# Refining a minibinder against aldoketomutase

The site on this bacterial aldoketomutase poses a mixed chemical problem. Its strands carry leucine, methionine and valine side chains, which are best kept from water, alongside charged residues and polar backbone groups, which are costly to bury without a partner. A binder has to accommodate both kinds of chemistry on one small surface.

Target sequence: MTSTASPESPESAETHAPRSVVGALGIGVSDLARSADFYTRVLGMRRLMALKLPYMDEIVVGFEGRSGSAIALMHWTDGSERDYANLPVKIVCYVPDPAALAGRIRAEGLEIVREPAPVPELGDAVVGFAKDPDGYLIEILQGRT

Starting binder, 63 residues: NRRLDVEIGLEENAPGDDPEENREWALRLLIEVMAISGVEDPEMIRELVELMDEALEEIRRRR

Here is the predicted structure of the unmutated complex.
């Protein structure tokens, strides 16, 4: 009786050129629960990890779980004075429906800086801008399918 | 029992099906986040890694 073992996925002998990636970006937030709710429910990210440290509470979010860049939402709990609102930071998101996202952000009472619309100089690429709960700029781009 | 007042939690559906790949992913993310958050104390690092491993095992048991 001859037995043929099912082939397993062999380890690739191919050389994968390492690519530089952004693993995670830390941003300070004034209200961790509010920001976590925004980035998950409103923006569509998933909660990946939560940490409680002696000086900081933190919730890590991202769109694709393991395959995308992560955003660490940081809130200091050590009594230090922090200015969360004046940081010149822009977060660029590709989303399936920019207009729908802008509508959801507006429904939260947050600023829509630019309604998502085609930009002729960019080959009619759809571009929008909104602000998160602390005023961080969110650039809203049409995601690929 | 947590003398360093630290906690860690993992989203139940973020890990995949392979326990070894799940740990590699979680540890990589924890390393990045500890760096961003200024965690340098070796005892705190060890406790966070232990708590991460506990969270991963709890997710595995719930499957």
């Amino acid at each position: 009786m001859t037995s043929t073992a099912s082939p397993e996925s062999p380890e690739s002998a191919e050389t994968h050129a390492p690519r530089s990636v952004v693993g995670a970006l830390g941003i300070g937030v004034s209200d961790l629960a509010r920001s976590a709710d925004f980035y998950t429910r409103v923006l569509g990210m998933r909660r990946l990890m939560a940490l409680k440290l002696p000086y900081m509470d933190e919730i890590v979010v991202g769109f694709e779980g393991r395959s995308g860049s992560a955003i660490a939402l940081m809130h200091w709990t050590d009594g230090s004075e922090r200015d969360y609102a004046n940081l010149p930071v822009k977060i660029v998101c590709y989303v399936p429906d920019p207009a729908a996202l802008a509508g959801r952000i507006r429904a939260e009472g947050l600023e829509i800086v630019r309604e998502p619309a085609p930009v002729p100089e960019l080959g009619d690429a759809v571009v929008g801008f909104a602000k998160d709960p602390d005023g961080y700029l969110i650039e809203i781009l049409q995601g690929r399918t | 029992n947590r003398r360093l007042d630290v906690e860690i939690g993992l989203e139940e559906n973020a890990p995949g099906d392979d326990p070894e790949e799940n740990r590699e992913w979680a540890l990589r993310l924890l390393i990045e986040v500890m760096a961003i958050s200024g965690v340098e104390d070796p005892e705190m690092i060890r406790e966070l890694v232990e708590l991460m491993d506990e969270a991963l095992e709890e997710i595995r048991r719930r499957r």

Every structure and every change in binding described here comes from computation, and none from measurement.

The starting binder lays a short strand beside one of the target's, with the backbones of E7, G9 and E11 hydrogen bonded to target K52, A50 and L48, respectively. Its first helix presents L29, L30, V33 and I36 to the nonpolar surface, while V39, M44 and the binder's own L48 gather around target L53 and P54. Each candidate is made from the incumbent, the best design so far, and compared with it. Target residues are always labelled as such; all others belong to the binder.

1. When introduced into this binder, M44S is predicted to impair binding to the target. M44, in the second helix, rests against target P54, whereas serine finds no lasting partner. S37 also loses its hydrogen bonds to target Y55 and E58. The long nonpolar side chain probably helps seat this end of the interface, and the starting design remains the incumbent.

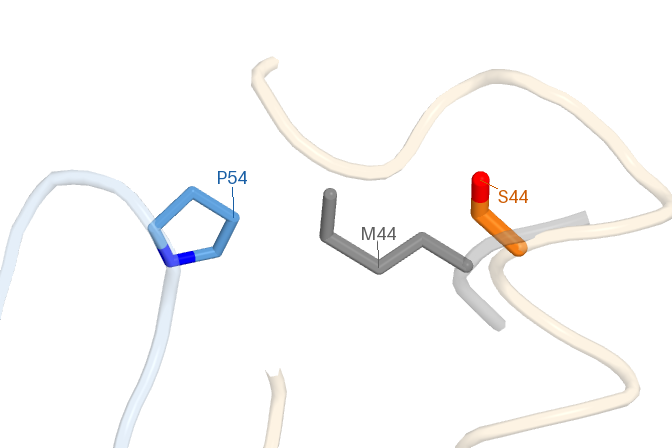
M44S beside target P54, with the old side chain in gray, the new one in orange and target residues in blue. Each close-up shows one of several predicted models, with close polar atoms joined by dashes; the text counts only contacts that most of the models share.

2. Modelled engagement of the target by the S37K variant wanes. S37, in the first helix, hydrogen bonds to target E58 and, through its backbone, to target Y55. Lysine gives up both bonds to lie against that tyrosine, and V39 parts from target L53. A small polar residue seems to fit better here than a long charged one, so serine stays.

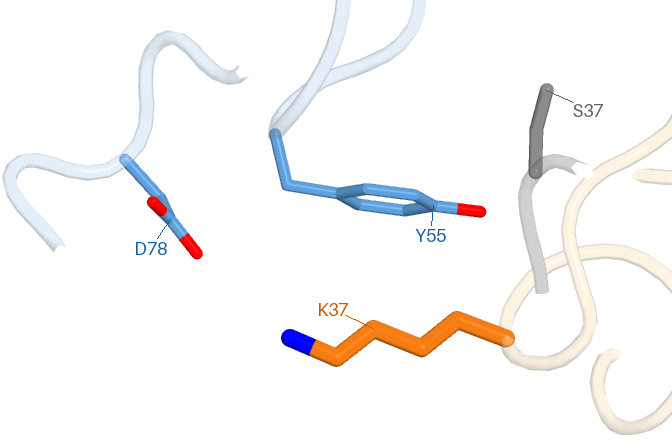
S37K with target Y55 and D78, the old binder laid onto the new pose.

3. Per the model, I36E probably leaves affinity for the target about the same. Isoleucine reaches from the first helix to target A24 and M74; glutamate instead hydrogen bonds to the backbone of target G26. The binder strand also shifts, with D5 replacing E7 opposite target K52. The gains and losses may simply cancel, and the replacement is not adopted.

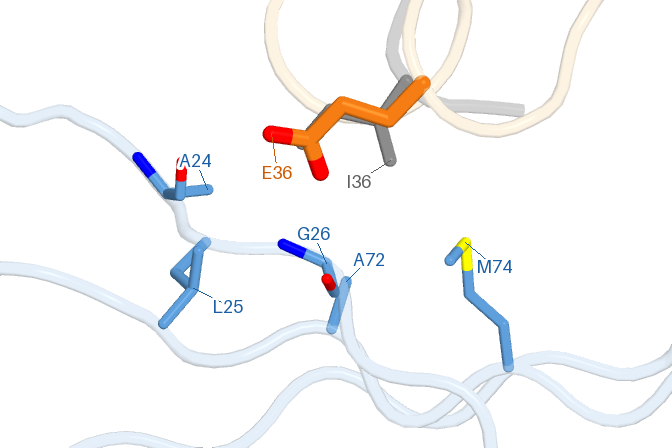
I36E among target A24, L25, G26, A72 and M74.

4. The N13D/A14I variant's predicted grip on the target is tighter than before. In the loop after the binder strand, the backbone hydrogen bond from N13 to target R46 gives way to a salt bridge from D13. Where A14 only grazes the surface, I14 settles against target R46 and L48, and its backbone bonds to target R66. Charge pairing and added nonpolar burial could both contribute, though their shares cannot be separated. This candidate becomes the incumbent.

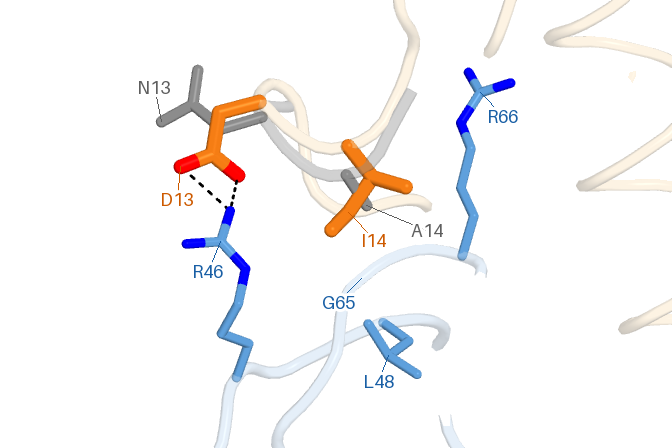
N13D/A14I with target R46, L48, G65 and R66.

5. Let's talk about G9E. It makes no appreciable difference to computed binding. G9, just past the binder strand, pairs with the backbone of target A50, and glutamate keeps that hydrogen bond without adding a contact. The side chain appears to be tolerated but idle in this arrangement, and the incumbent keeps its glycine.

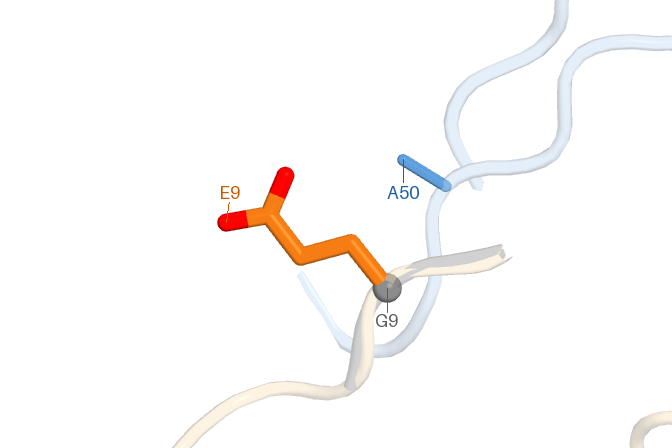
G9E beside target A50.

6. With N22G/A26V in place, the binder is expected to roughly match the incumbent. Both positions lie in the first helix. Glycine forfeits the hydrogen bond from N22 to target R66, while valine, like alanine, only skims target M49. Either that bond is worth little or the replacements offset each other; neither is carried forward.

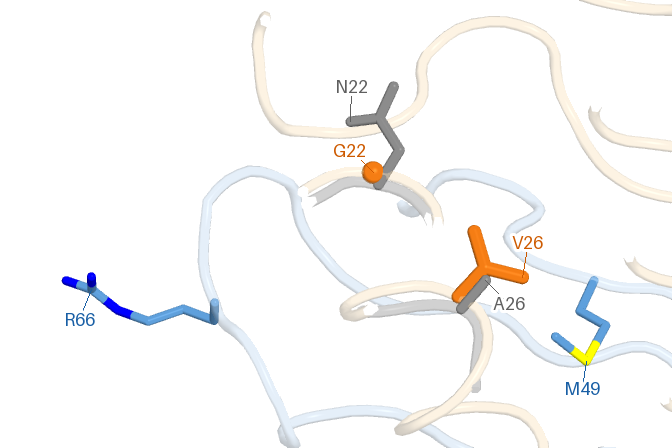
N22G/A26V with target M49 and R66.

7. When introduced together, L4V/E11D improve predicted binding to the target. These loop positions flank the binder strand. V4 meets target P54, where L4 has no stable contact, and D11 forms a salt bridge with target R46 in place of E11's contacts with target R47 and L48. The strand pairing slips by two residues, so that D5 faces target K52, E7 faces target A50 and G9 faces target L48. E7 also gains a salt bridge to target R47. The new register plausibly aligns the acids better with the target's arginines, although neither replacement can be credited alone. Both enter the incumbent.

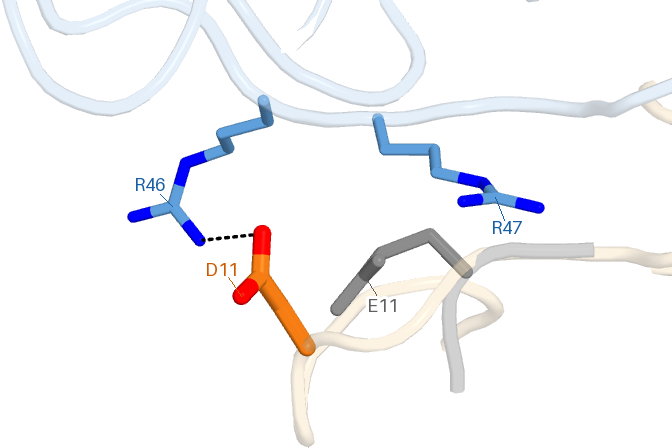
E11D with target R46 and R47, the old binder laid onto the new pose.

8. Engagement of the target by the D5R variant weakens in the prediction. On the binder strand, D5 pairs backbone to backbone with target K52, but arginine hardly reaches that residue. The salt bridge from D13 to target R46 also disappears. Exchanging a negative charge for a positive one beside a lysine is a likely source of trouble, and D5 is retained.

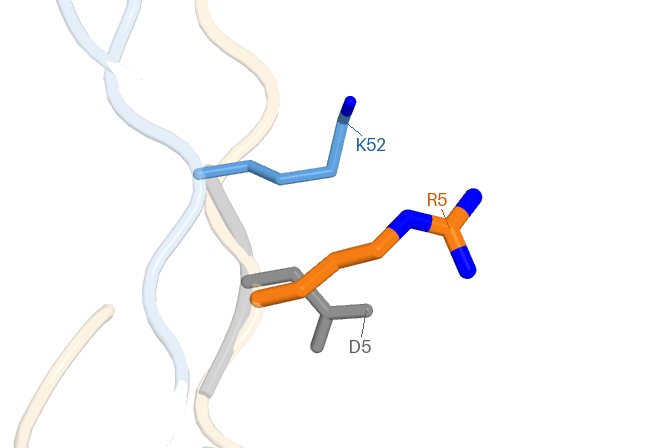
D5R beside target K52.

9. Per the model, G38M probably lowers affinity for the target by a large margin. G38 sits in the loop after the first helix, its backbone hydrogen bonded to target Y55. Methionine trades that bond for contact with target L53, while S37 loses its own bond to target Y55, V33 leaves target L51 and I36 leaves target A24. Glycine can adopt backbone angles that other residues resist, and this turn may depend on them. The incumbent stands.

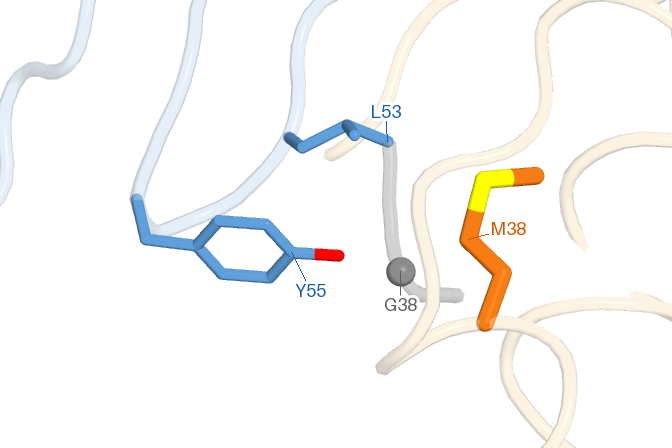
G38M with target L53 and Y55, the old binder laid onto the new pose.

10. The D5R/G9T variant's modelled grip is looser than the incumbent's. R5 loses the backbone pairing with target K52, and the strand slides back to its earlier register: T9 bonds to target A50 rather than target L48, and E7 returns to target K52. Gone too are E7's salt bridge to target R47 and V4's contact with target P54. This reversal may explain the setback, but since D5R is unfavorable alone, threonine's share is unclear. Neither is kept.

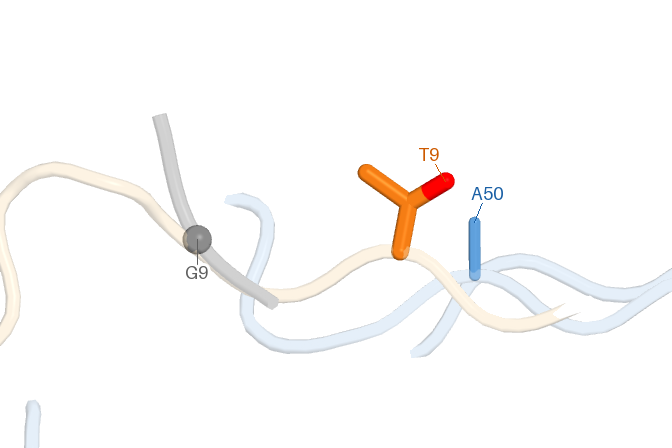
G9T with target A50, the old binder laid onto the new pose.

11. Consider D5R/I8L, both in the binder strand. The pair is predicted to hurt binding. Here R5 keeps the backbone bond to target K52 and lies against that residue, while L8 makes firmer contact with target M49 than I8 does. I14 loses touch with target G65, but the contacts alone hardly explain the decline. The charge reversal at position 5 remains a reasonable suspect, and the candidate is set aside.

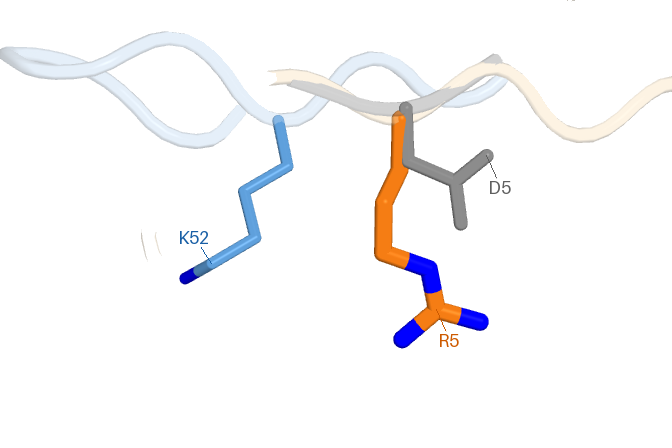
D5R next to target K52.

12. With E7S/G38P in place, the binder falls far short of the incumbent in predicted binding. Serine preserves the strand's backbone bond to target A50 but cannot maintain the salt bridge to target R47. In the loop, proline loses G38's hydrogen bond to target Y55, and both I14 and V33 shed contacts. Proline's rigid ring and missing amide hydrogen could disrupt a turn suited to glycine, consistent with G38M, though the lost charge pair may also matter. Both replacements are dropped.

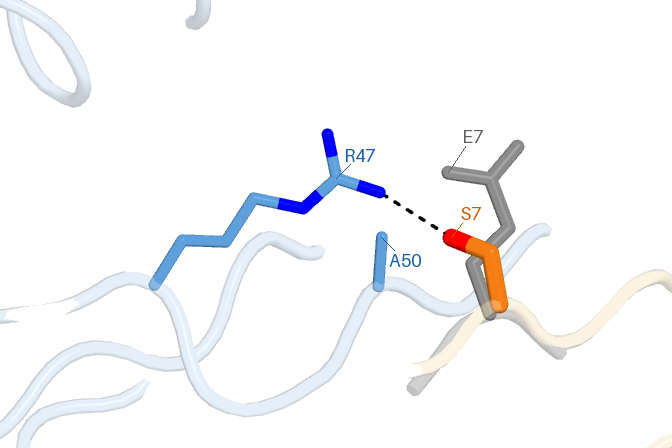
E7S with target R47 and A50.

13. When introduced into this binder, L10E is computed to improve binding to the target. L10, in the loop after the strand, leans on target R47, while glutamate only brushes it. No new salt bridge appears, so direct contacts do not account for the gain. An acid may benefit from longer-range attraction to the nearby arginines, or suit a watery position better than leucine. L10E joins the incumbent.

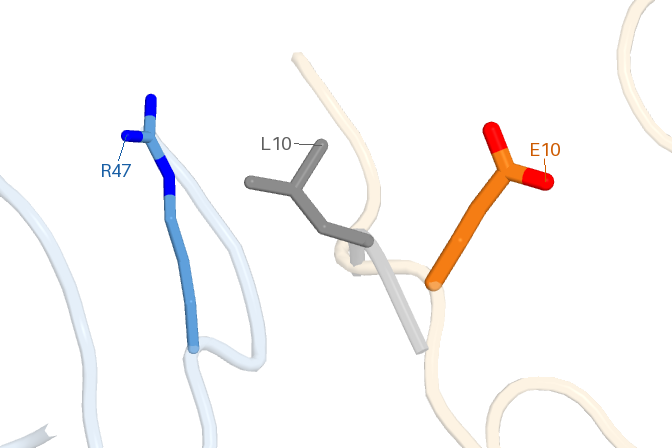
L10E beside target R47.

14. Predicted engagement of the target by the G9T variant diminishes. Threonine retains this loop position's backbone bond to target L48, adds a hydrogen bond to the backbone of target R47 and nestles against both residues. These richer contacts leave the result unexplained. Because glutamate is tolerated here in the earlier register, the cost may lie in threonine's branched shape or in the present strand alignment. G9 stays.

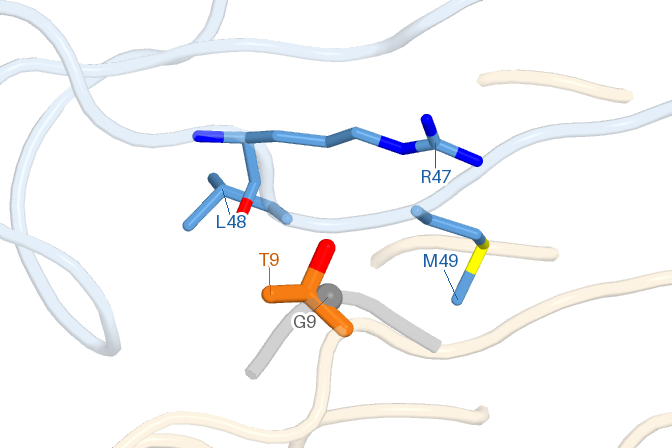
G9T with target R47, L48 and M49.

15. Per the model, D5R/N22D probably reduces affinity for the target. R5 holds the strand's backbone bond to target K52, and in the first helix D22 turns a glancing contact with target R66 into a salt bridge. However, I14 withdraws from target R46 and G65, and L29 from target L48. Whatever the new bridge offers, it seems insufficient to cover those losses and the charge reversal at position 5. The incumbent is unchanged.

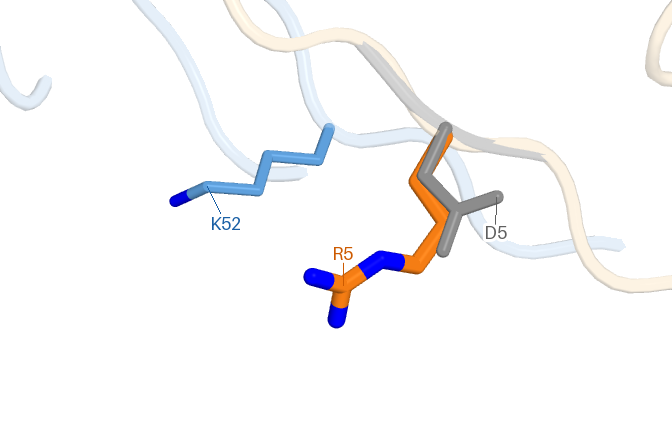
D5R alongside target K52.

16. The D5N/N22Q variant's grip on the target is expected to be looser than before. Asparagine preserves the strand's backbone pairing with target K52 but removes the negative charge, and Q22 in the helix makes no sustained contact. I14 again leaves target R46 and G65, and W25 leaves target R66. The result fits a preference for an acid at position 5, although N22Q could share the blame. Neither is adopted.

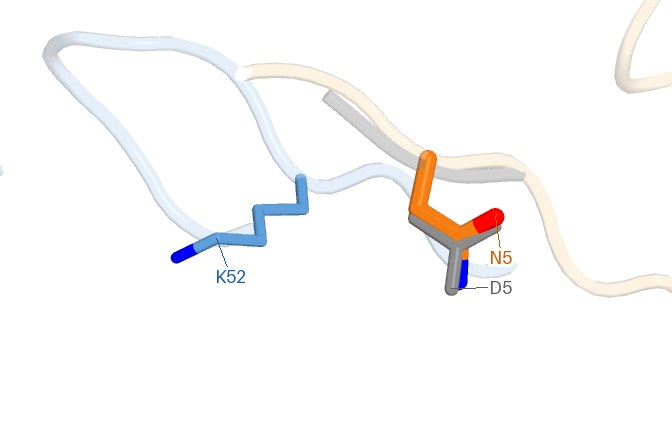
D5N beside target K52.

17. Let's turn to I8L/E21A. This pair weakens modelled binding. On the strand, leucine again sits more closely against target M49, but in the first helix alanine removes E21's salt bridge to target R66. I14 also loses its contacts with target R46 and G65. The missing charge pair is a plausible cause, yet I8L appears in another losing candidate and cannot be cleared. The incumbent keeps I8 and E21.

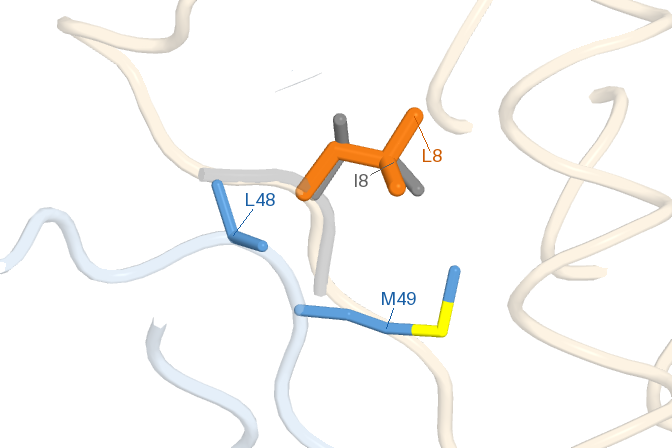
I8L with target L48 and M49.

18. With W25Y in place, the binder is predicted to underperform the incumbent. From the first helix, tryptophan spans target L48 and R66, whereas tyrosine reaches only the arginine. D11 loses its salt bridge to target R46, and I14 its contacts with target R46 and G65. The larger indole ring probably both covers the leucine and supports the neighboring binder loop, so W25 is retained.

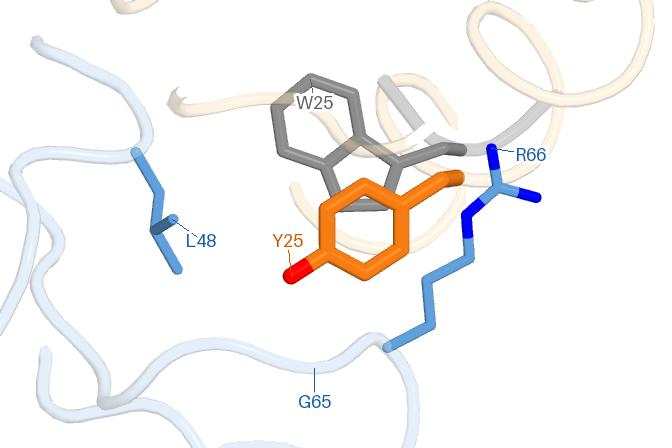
W25Y with target L48, G65 and R66.

The best design overall is candidate 13, which carries L4V/L10E/E11D/N13D/A14I. Its predicted binding is far better than that of the starting design, and its interface is modelled with confidence.

Final sequence: NRRVDVEIGEDEDIPGDDPEENREWALRLLIEVMAISGVEDPEMIRELVELMDEALEEIRRRR

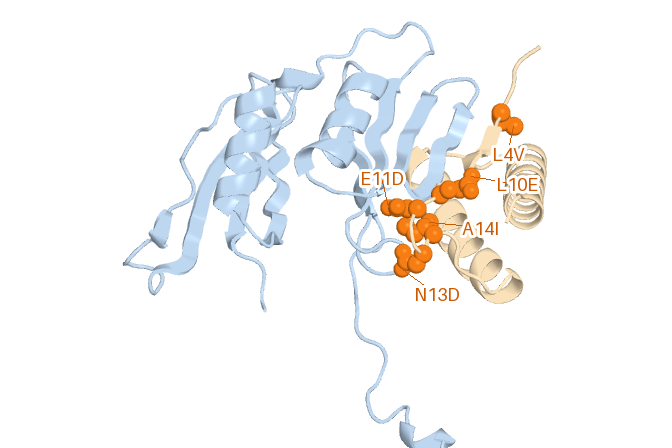
The whole final complex, with the target in pale blue, the binder in pale orange and the side chains that differ from the start as orange spheres.

The predictions favor a binder that pairs with the target's strand and brings acids to its basic residues. The backbones of D5, E7 and G9 bond to target K52, A50 and L48. Salt bridges join E7 to target R47, D11 and D13 to target R46, and E21 to target R66. Acids are also preferred at positions 5 and 10, even without a salt bridge of their own. Placement matters, since added negative charge at position 9 or 36 brings no predicted gain.

The nonpolar surface is served by a broad aromatic at W25 and aliphatic side chains at L29, L30 and V33, which together cover target L48, M49, L51 and V60. I14 adds bulk against target R46, while V4, V39, M44 and binder L48 surround target L53 and P54. Beside target Y55 and E58, the favored arrangement is a small hydrogen-bonding serine at 37 followed by glycine at 38.

The predictions argue most strongly against replacing G38. They also disfavor arginine at 5, threonine at 9, lysine at 37, and shrinking W25 to tyrosine or M44 to serine. They favor keeping that turn and the nonpolar anchors intact, with acidic side chains placed near the target's arginines.